Side-chain swaps in a minibinder against MucA

The starting design is a 76-residue minibinder that lays its second and third helices against the bacterial protein MucA, covering a patch of loops and strands.

Target sequence: MKVDIFESSGASRVHSIPFYLQRISAGFPSPAQGYEKQELNLHEYCVRHPSATYFLRVSGSSMEDGRIHDGDVLVVDRSLTASHGSIVVACIHNEFTVKRLLLRPRPCLMPMNKDFPVYYIDPDNESVEIWGVVTHSLIEHPVCLR

Starting binder sequence: GQYEEAERYARELIARAAELAGGDPREYLVLRERAYHLLLNIVERNPDLSPEERERRKDEIYAEILELKDQLQAMQ

Here is the predicted structure of the unmutated complex.
């Protein structure tokens, strides 16, 4: 899986957008509005450490069963330490890739797609680096334009 | 509730994978792996699990997925 890397821009003024706290059940009448409303600035919601946060656009399908699809935008924080089960951006043989890091039962980078192999981490392998931890995924759904 | 129903569905897929694969050994492994990925997603989101129970359940699922991937790779 290939990625394009974008730096988080510095703090730019972005309009806050209404955020409804009430959960919405699919297939039932919408709950009445009137529950607590807040405003949401999506940049502030996703970006805890702006100088260490990057946006990556994903190309490929190796994480589809983990709900990361071609064209998605990932929020990646390089200040976080990856742990067992983290979704990470790794550099393998000088190529960035997105995988799940497992430390047990064996250290590996696990794809979330049946068509891709597991990359088992060999302590003697100098070409593997965990570049950052994925904290959020932004998915664009198709829309019908007028 | 809905997490328990979703988990029951995923475990039923695991139990029925041999039937659904129709005797195709590669398809059997593929179906089981996809069902374990579904179960992983359910366990990760289930608010009723304690952090310790969630981690234990996820470790069991990871081990199953890795075993299935090793078997699939051995079939190439």
């Amino acid at each position: 899986m290939k990625v394009d890397i974008f730096e988080s821009s510095g703090a730019s003024r972005v309009h806050s957008i209404p955020f409804y706290l009430q959960r919405i059940s699919a297939g039932f009448p919408s709950p009445a509005q009137g529950y607590e409303k807040q405003e949401l600035n999506l940049h502030e919601y996703c970006v805890r450490h702006p100088s260490a946060t990057y946006f990556l656009r994903v190309s490929g399908s190796s994480m589809e069963d983990g709900r990361i699809h071609d064209g998605d935008v990932l929020v990646v924080d390089r200040s976080l330490t990856a742990s067992h089960g983290s979704i990470v951006v790794a550099c393998i043989h000088n190529e960035f890739t997105v995988k799940r890091l497992l430390l047990r039962p064996r250290p590996c980078l696990m794809p979330m797609n049946k068509d891709f192999p597991v990359y088992y981490i060999d302590p003697d392998n100098e070409s593997v680096e965990i570049w950052g931890v994925v904290t959020h995924s932004l998915i664009e759904h198709p829309v019908c334009l007028r | 509730g809905q997490y328990e129903e979703a988990e029951r569905y995923a475990r039923e897929l695991i139990a029925r994978a041999a039937e659904l694969a129709g005797g195709d050994p590669r398809e059997y492994l593929v179906l089981r792996e996809r069902a374990y990925h579904l179960l992983l997603n359910i366990v990760e989101r289930n608010p009723d699990l304690s952090p310790e129970e969630r981690e234990r359940r996820k470790d069991e699922i990871y081990a199953e997925i890795l075993e299935l991937k090793d078997q699939l790779q051995a079939m190439q």

Helix 2 faces a largely charged surface made of the target's Asp65, Arg67, Arg100 and Lys114, with Met112 among them. Helix 3 covers a greasier patch around target Leu102, Pro105, Cys108, Met110 and Val118. All structures and binding changes here are computed by a model that rates predicted interfaces, and none is measured. Each mutant is compared with its parent, the best design so far.

What do Glu44Val and Lys69Ser do? Binder Glu44 forms a salt bridge with target Arg100, while Lys69 rests on target Pro111 and Val118 and hydrogen-bonds to the backbone of Asn113 and Phe116.

Result: The modelled interface deteriorates sharply, and the binder cannot be placed reliably. Removing polar anchors from both helices is a plausible cause.

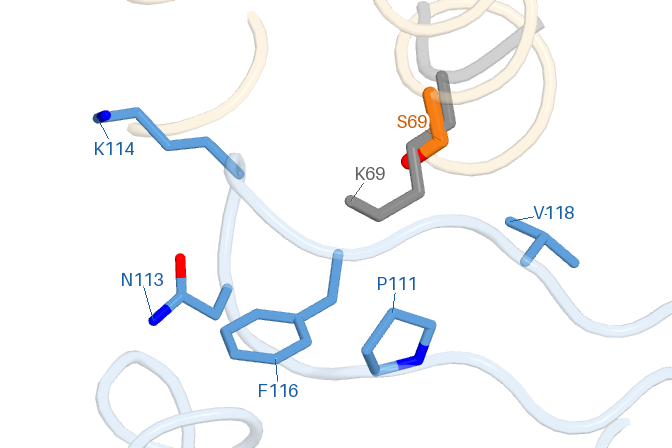
Lys69Ser overlaid on the parent's pose near target Pro111, Asn113 and Val118, with the old side chain gray, the new one orange and target residues blue. Each close-up shows one of several predicted models, with close polar atoms joined by dashes; only those that persist from model to model count as bonds in the text.

How about Arg34Lys with His37Phe? On helix 2, Arg34 pairs with target Asp65 and leans on Lys114, and His37 lies against target Asp65 and Met112.

Result: The pair is computed to be favorable, and this mutant becomes the parent. Lys34 keeps the arginine's contacts, while Phe37 keeps the histidine's and also reaches target Asn113. The larger, less polar ring may cover this loop better, though the credit belongs to both swaps together.

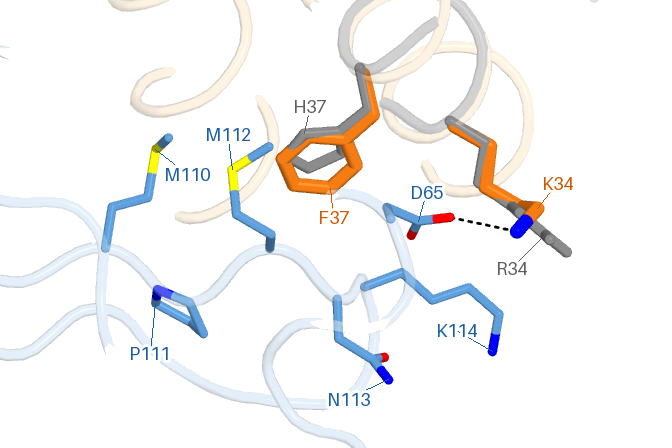
His37Phe and Arg34Lys beside target Asp65, Met112, Asn113 and Lys114.

What happens with Glu44Arg and Tyr62Phe? Both binder residues engage target Arg100, Glu44 through its charge and Tyr62 through a hydrogen bond. The tyrosine also contacts target His84, Leu102 and Met110.

Result: The mutant is far inferior by the score, with no dependable pose. An arginine facing Arg100 probably turns attraction into repulsion, but its effect cannot be separated here from that of the missing hydroxyl.

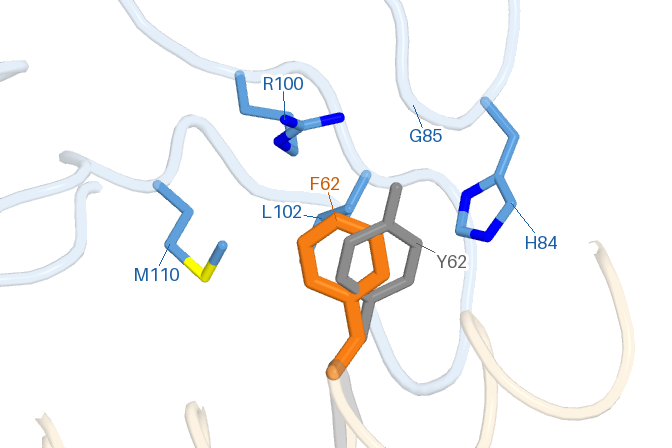
Tyr62Phe overlaid on the parent's pose near target His84, Arg100 and Leu102.

What if Phe37Glu and Leu66Asp add acids to both helices? Phe37 covers target Asp65, Met112 and Asn113, and Leu66 nestles among target Leu102, Pro105, Cys108, Met110 and Val118.

Result: These swaps are expected to hurt badly, and no clear binding position emerges. Burying a carboxylate among nonpolar groups is costly, which likely counts against Asp66, while Glu37 may repel target Asp65.

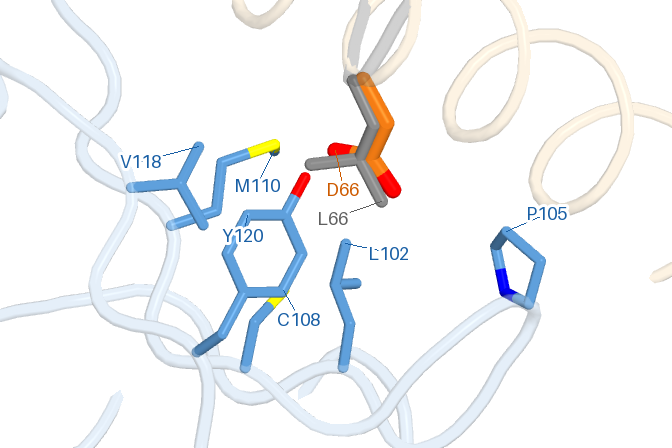
Leu66Asp overlaid on the parent's pose among target Leu102, Pro105, Met110 and Val118.

How do Lys58Met and Lys69Phe fare on helix 3? Lys58 sits near the like charge of target Arg100. Lys69 lies along target Pro111 and Val118, bonding to the loop backbone between them.

Result: The modelled interface improves, and both swaps are carried forward. Met58 only grazes Arg100, while Phe69 spreads over target Met110, Pro111, Asn113, Lys114 and Val118. Binder Ala63 now meets target Pro105, although Asp59 and Tyr62 lose some packing. Less repulsion and broader nonpolar contact could both contribute.

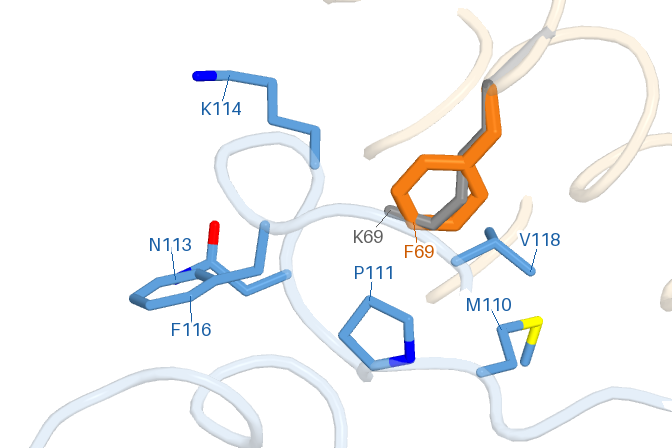
Lys69Phe beside target Met110, Pro111, Lys114 and Val118.

What comes of Asn41Glu with Asp59Tyr? Asn41 hydrogen-bonds to the backbone of target Asp65. Binder Asp59 bonds to target His84 and forms a salt bridge with Arg104.

Result: The combination is computed to be strongly unfavorable. The binder adopts a different pose, with Glu41 making no lasting contact and Tyr59 landing on target Met110, Asn113 and Lys114. The original polar contacts may help set the helices' position.

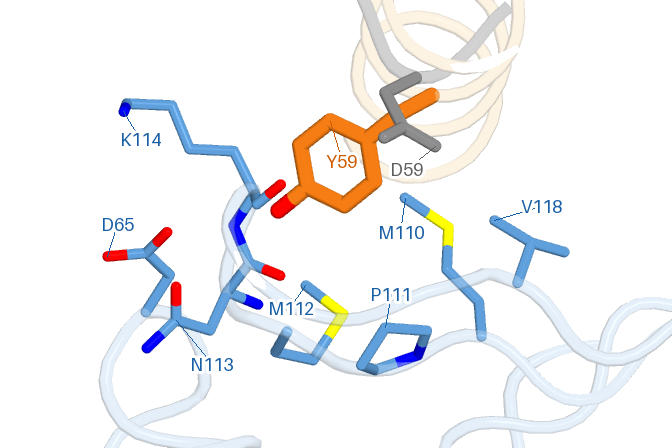
Asp59Tyr near target Met110, Asn113 and Lys114, with the parent overlaid on the new pose.

What about Glu44Ile and Met58Gln? Glu44 is the charged partner of target Arg100, which Met58 just brushes.

Result: This mutant is inferior by the score. Ile44 scarcely reaches Arg100, Gln58 has no stable partner, and binder Tyr62 loses its hydrogen bond to that arginine. The missing salt bridge is the simplest explanation.

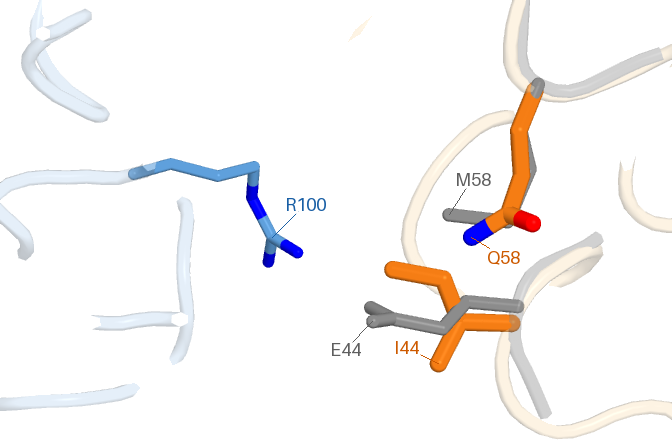
Glu44Ile and Met58Gln beside target Arg100.

Do Arg45Lys and Leu72Arg make a difference? Binder Arg45 lies close to another positive charge, target Arg67, and Leu72 makes glancing contact with target Lys114.

Result: The modelled interface is about as good as before, and the parent stays. Lys45 hardly meets Arg67. Arg72 gains a salt bridge with target Asp115 but also approaches Lys114, so attraction and repulsion may cancel.

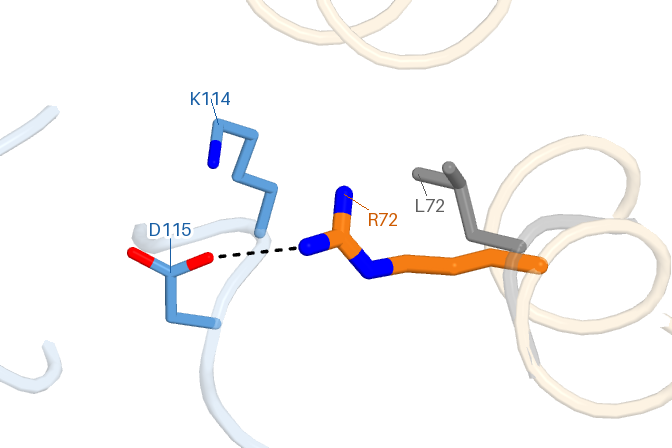
Leu72Arg near target Lys114 and Asp115.

What if Phe37Tyr and Asn41Ser bring hydroxyls to helix 2? Phe37 sits on target Asp65, Met112 and Asn113, and binder Asn41 holds the backbone of that same aspartate.

Result: The modelled interface deteriorates greatly. Tyr37 gains a hydrogen bond to the backbone of target Pro111 but leaves Asn113, and Ser41 merely skims target Arg67. Binder Leu40 also loses its contact with Met112. The new bond apparently cannot repay these losses.

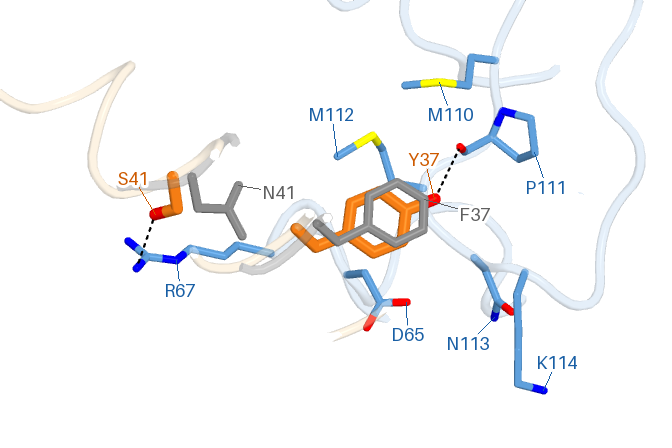
Phe37Tyr and Asn41Ser near target Asp65, Arg67, Pro111 and Met112.

How does Phe37Glu go with Tyr62Phe? The first swap removes the ring over target Asp65, Met112 and Asn113. The second removes the hydroxyl bonded to target Arg100, next to His84 and Leu102.

Result: By the score, the mutant is far inferior. Glu37 puts negative charge beside Asp65, and binder Leu40 and Asn41 lose their contacts. Phe62 remains seated against target Gly85, Arg100, Leu102 and Met110, so the trouble seems to center on helix 2.

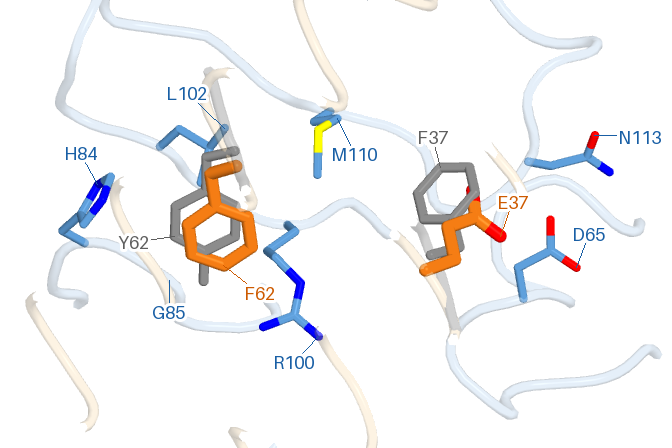
Tyr62Phe and Phe37Glu with target Asp65, Arg100, Leu102 and Met110.

What is the effect of Asp59Ser and Leu72Phe? Asp59 links to target His84 and Arg104, whereas Leu72 is only just within reach of target Lys114.

Result: The pair is expected to hurt severely, and the model settles on no trustworthy pose. Serine cannot replace the aspartate's salt bridge, which is one likely cause, but the bulkier residue at 72 may matter too.

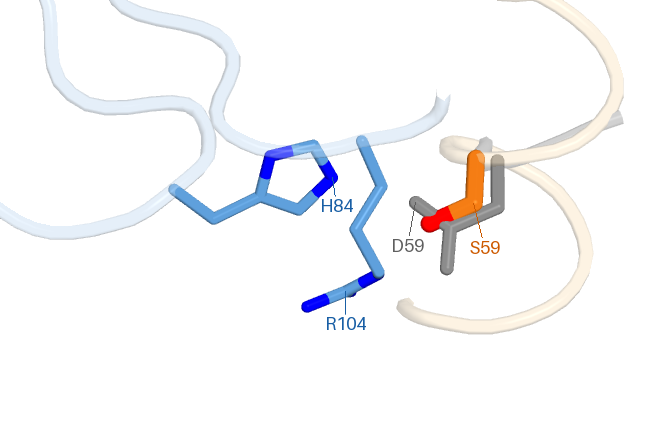
Asp59Ser overlaid on the parent's pose near target His84 and Arg104.

And Lys34Leu with Leu40Gly? Lys34 forms a salt bridge with target Asp65, and Leu40 rests against target Met112.

Result: These swaps are computed to be very unfavorable. Leu34 makes only faint contact with Asp65, and Gly40 has no steady contact at all. Besides losing a charge pair and a nonpolar contact, the design may suffer from glycine's tendency to loosen helices.

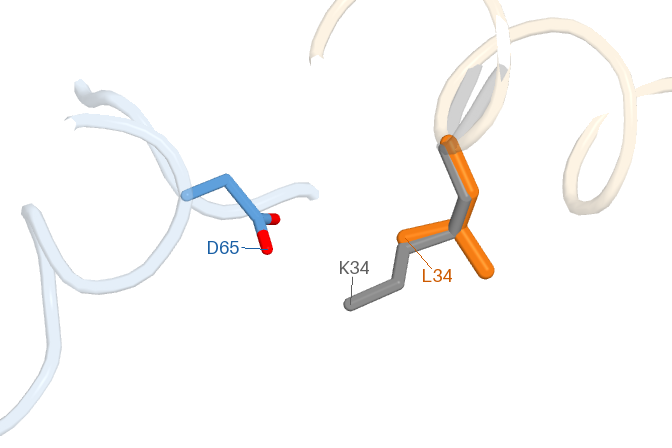
Lys34Leu beside target Asp65.

What do Leu40Val and Glu44Gln change? One shortens the side chain lying on target Met112, and the other neutralizes the partner of target Arg100.

Result: The modelled interface deteriorates. Val40 still contacts Met112, and Gln44 hydrogen-bonds to Arg100. A neutral bond is probably a weaker substitute for the salt bridge, and valine also suits a helix less well than leucine.

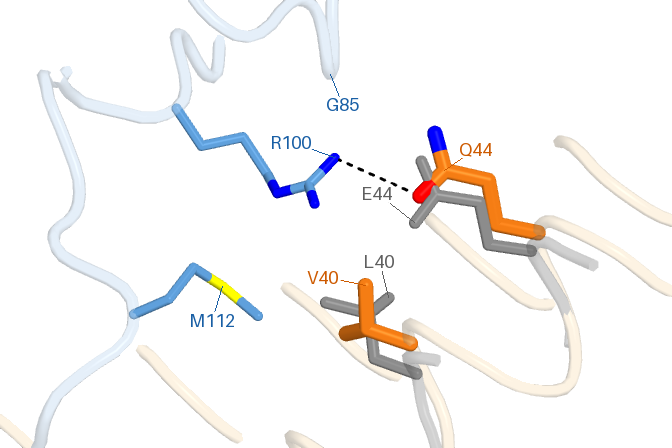
Leu40Val and Glu44Gln near target Gly85, Arg100 and Met112.

How does the design take Arg45Tyr and Phe69Asp? Arg45 faces the like charge of target Arg67, while Phe69 covers target Met110, Pro111, Asn113, Lys114 and Val118.

Result: Together they are expected to hurt. Tyr45 settles against Arg67, but Asp69 retains only Val118. Binder Asn41 loses its backbone bond, and Leu66 parts from target Met110. The reduced coverage likely outweighs any relief from repulsion.

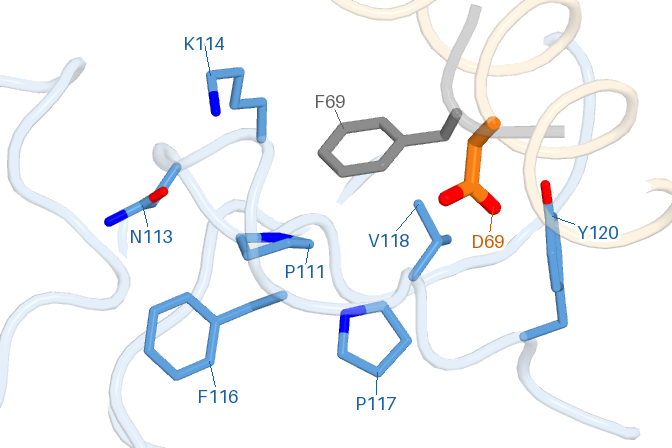
Phe69Asp near target Pro111, Lys114 and Val118.

What if Phe37Ser is paired with Phe69Lys, a return to the starting lysine? Both binder rings contact the target loop around Asn113, Phe37 by Met112 and Phe69 by Pro111.

Result: The score rates this mutant inferior to its parent. Ser37 hardly reaches target Asp65 and Met112. Lys69 lies on target Met110, Pro111 and Val118 and bonds to the loop backbone, which seemingly does not make up for the missing rings.

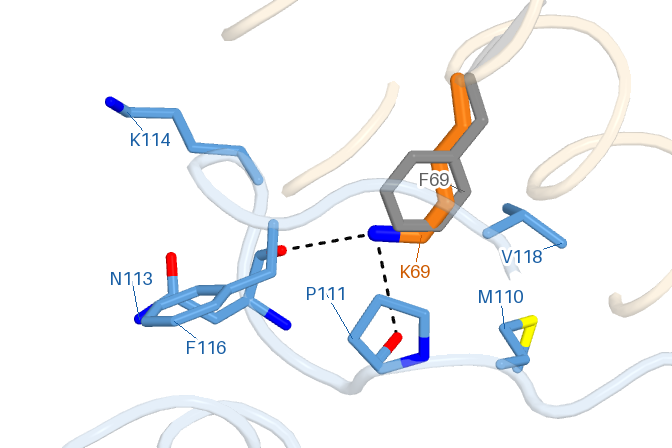
Phe69Lys beside target Met110, Pro111, Asn113 and Val118.

What happens when Glu33Thr accompanies Tyr62Phe? Glu33 leans on target Lys114. Tyr62 contacts target His84, Arg100 and Leu102 and hydrogen-bonds to the arginine.

Result: The mutant is superior by the score and becomes the parent. Thr33 just brushes Lys114. Phe62 gives up the hydrogen bond but adds target Gly85 and Met110 to its packing, and binder Asp59 again presses against target Arg104. The plain ring may fit more snugly, though Thr33 could contribute in ways the contacts do not show. This suggests that the earlier losses with Tyr62Phe owed more to its companion swaps.

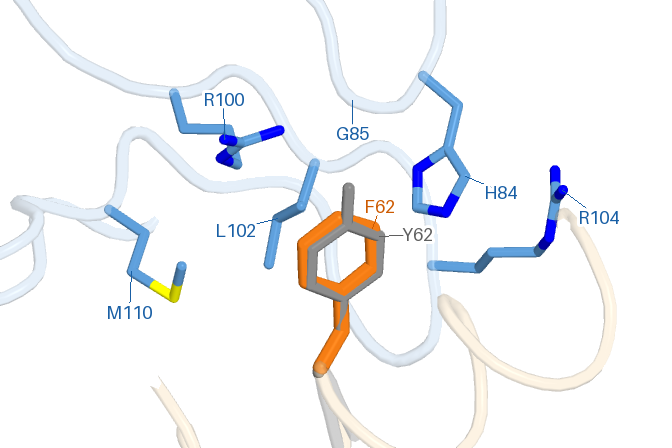
Tyr62Phe among target His84, Gly85, Arg100, Leu102 and Met110.

How do Leu66Gly and Leu72Phe fare? Leu66 fills the nonpolar patch around target Leu102, Cys108 and Met110, while Leu72 skims target Lys114.

Result: The modelled interface deteriorates drastically, leaving no reliable pose. Glycine would leave the patch unfilled and could weaken helix 3. Phe72 has now appeared in two mutants that cannot be placed, so it may share the blame.

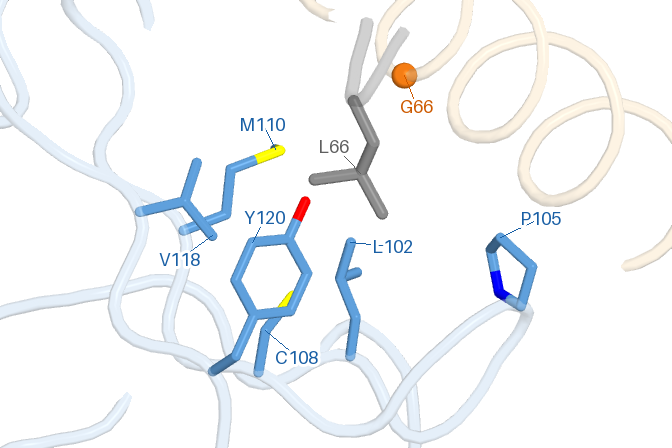
Leu66Gly overlaid on the parent's pose among target Leu102, Cys108, Met110 and Val118.

What about Phe37Asp with Phe69Leu? Phe37 lies over target Asp65, Met112 and Asn113, and Phe69 over target Met110, Pro111, Asn113, Lys114 and Val118.

Result: The change is computed to be unfavorable. Asp37 finds no lasting partner, and Leu69 lets go of Met110 and Asn113. Binder Lys34, Leu40 and Asn41 all lose interactions, suggesting that an acid near target Asp65 unsettles this whole stretch of helix 2.

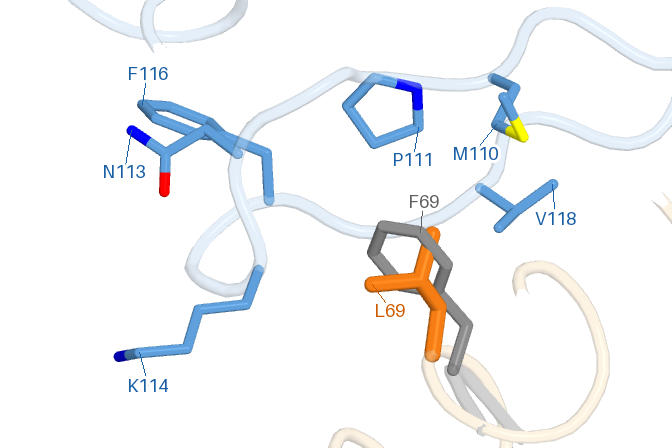
Phe69Leu near target Pro111, Lys114 and Val118.

What follows from Leu40His and Asp59Ile? Leu40 contacts target Met112, and Asp59 has its hydrogen bond to target His84 and its salt bridge with Arg104.

Result: The swaps are expected to hurt a great deal. His40 keeps Met112 and adds a hydrogen bond to target Arg100, but Ile59 only grazes His84 and Arg104. Losing the aspartate's polar contacts looks like the main cost.

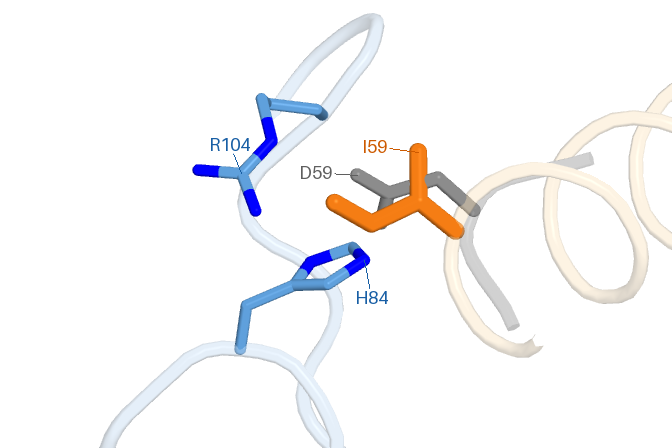
Asp59Ile beside target His84 and Arg104.

The best design overall carries Glu33Thr, Arg34Lys, His37Phe, Lys58Met, Tyr62Phe and Lys69Phe. It is far superior to the start by the score, and its interface is predicted with confidence.

Final binder sequence: GQYEEAERYARELIARAAELAGGDPREYLVLRTKAYFLLLNIVERNPDLSPEERERRMDEIFAEILELFDQLQAMQ

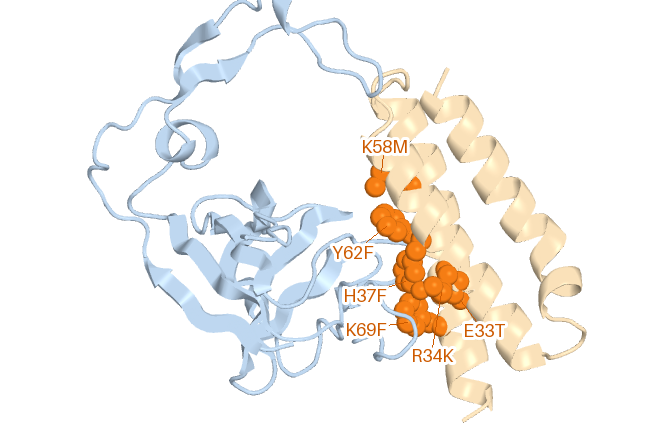
The final complex, with MucA pale blue, the binder pale orange and the side chains that differ from the start as orange spheres.

So what does MucA want from a binder? Since the swaps all come in pairs, preferences at single positions are inferences. The predictions favor a nonpolar face on helix 3: Phe62 between target His84 and Met110, Leu66 in the patch around target Leu102 and Cys108, and Phe69 across the target's Pro111 loop. On helix 2, they favor Phe37 and Leu40 against target Met112.

Around that core, they favor matched polar partners: binder Lys34 and Asn41 for the charge and backbone of target Asp65, Glu44 for target Arg100, and Asp59 for target His84 and Arg104. Neutral methionine suits binder position 58, while position 45 appears to accept lysine as well as arginine. The predictions argue against acids at binder positions 37, 66 and 69, glycine in place of the interface leucines, and any trade that gives up the polar anchors at 34, 41, 44 or 59, even when a new hydrogen bond forms elsewhere.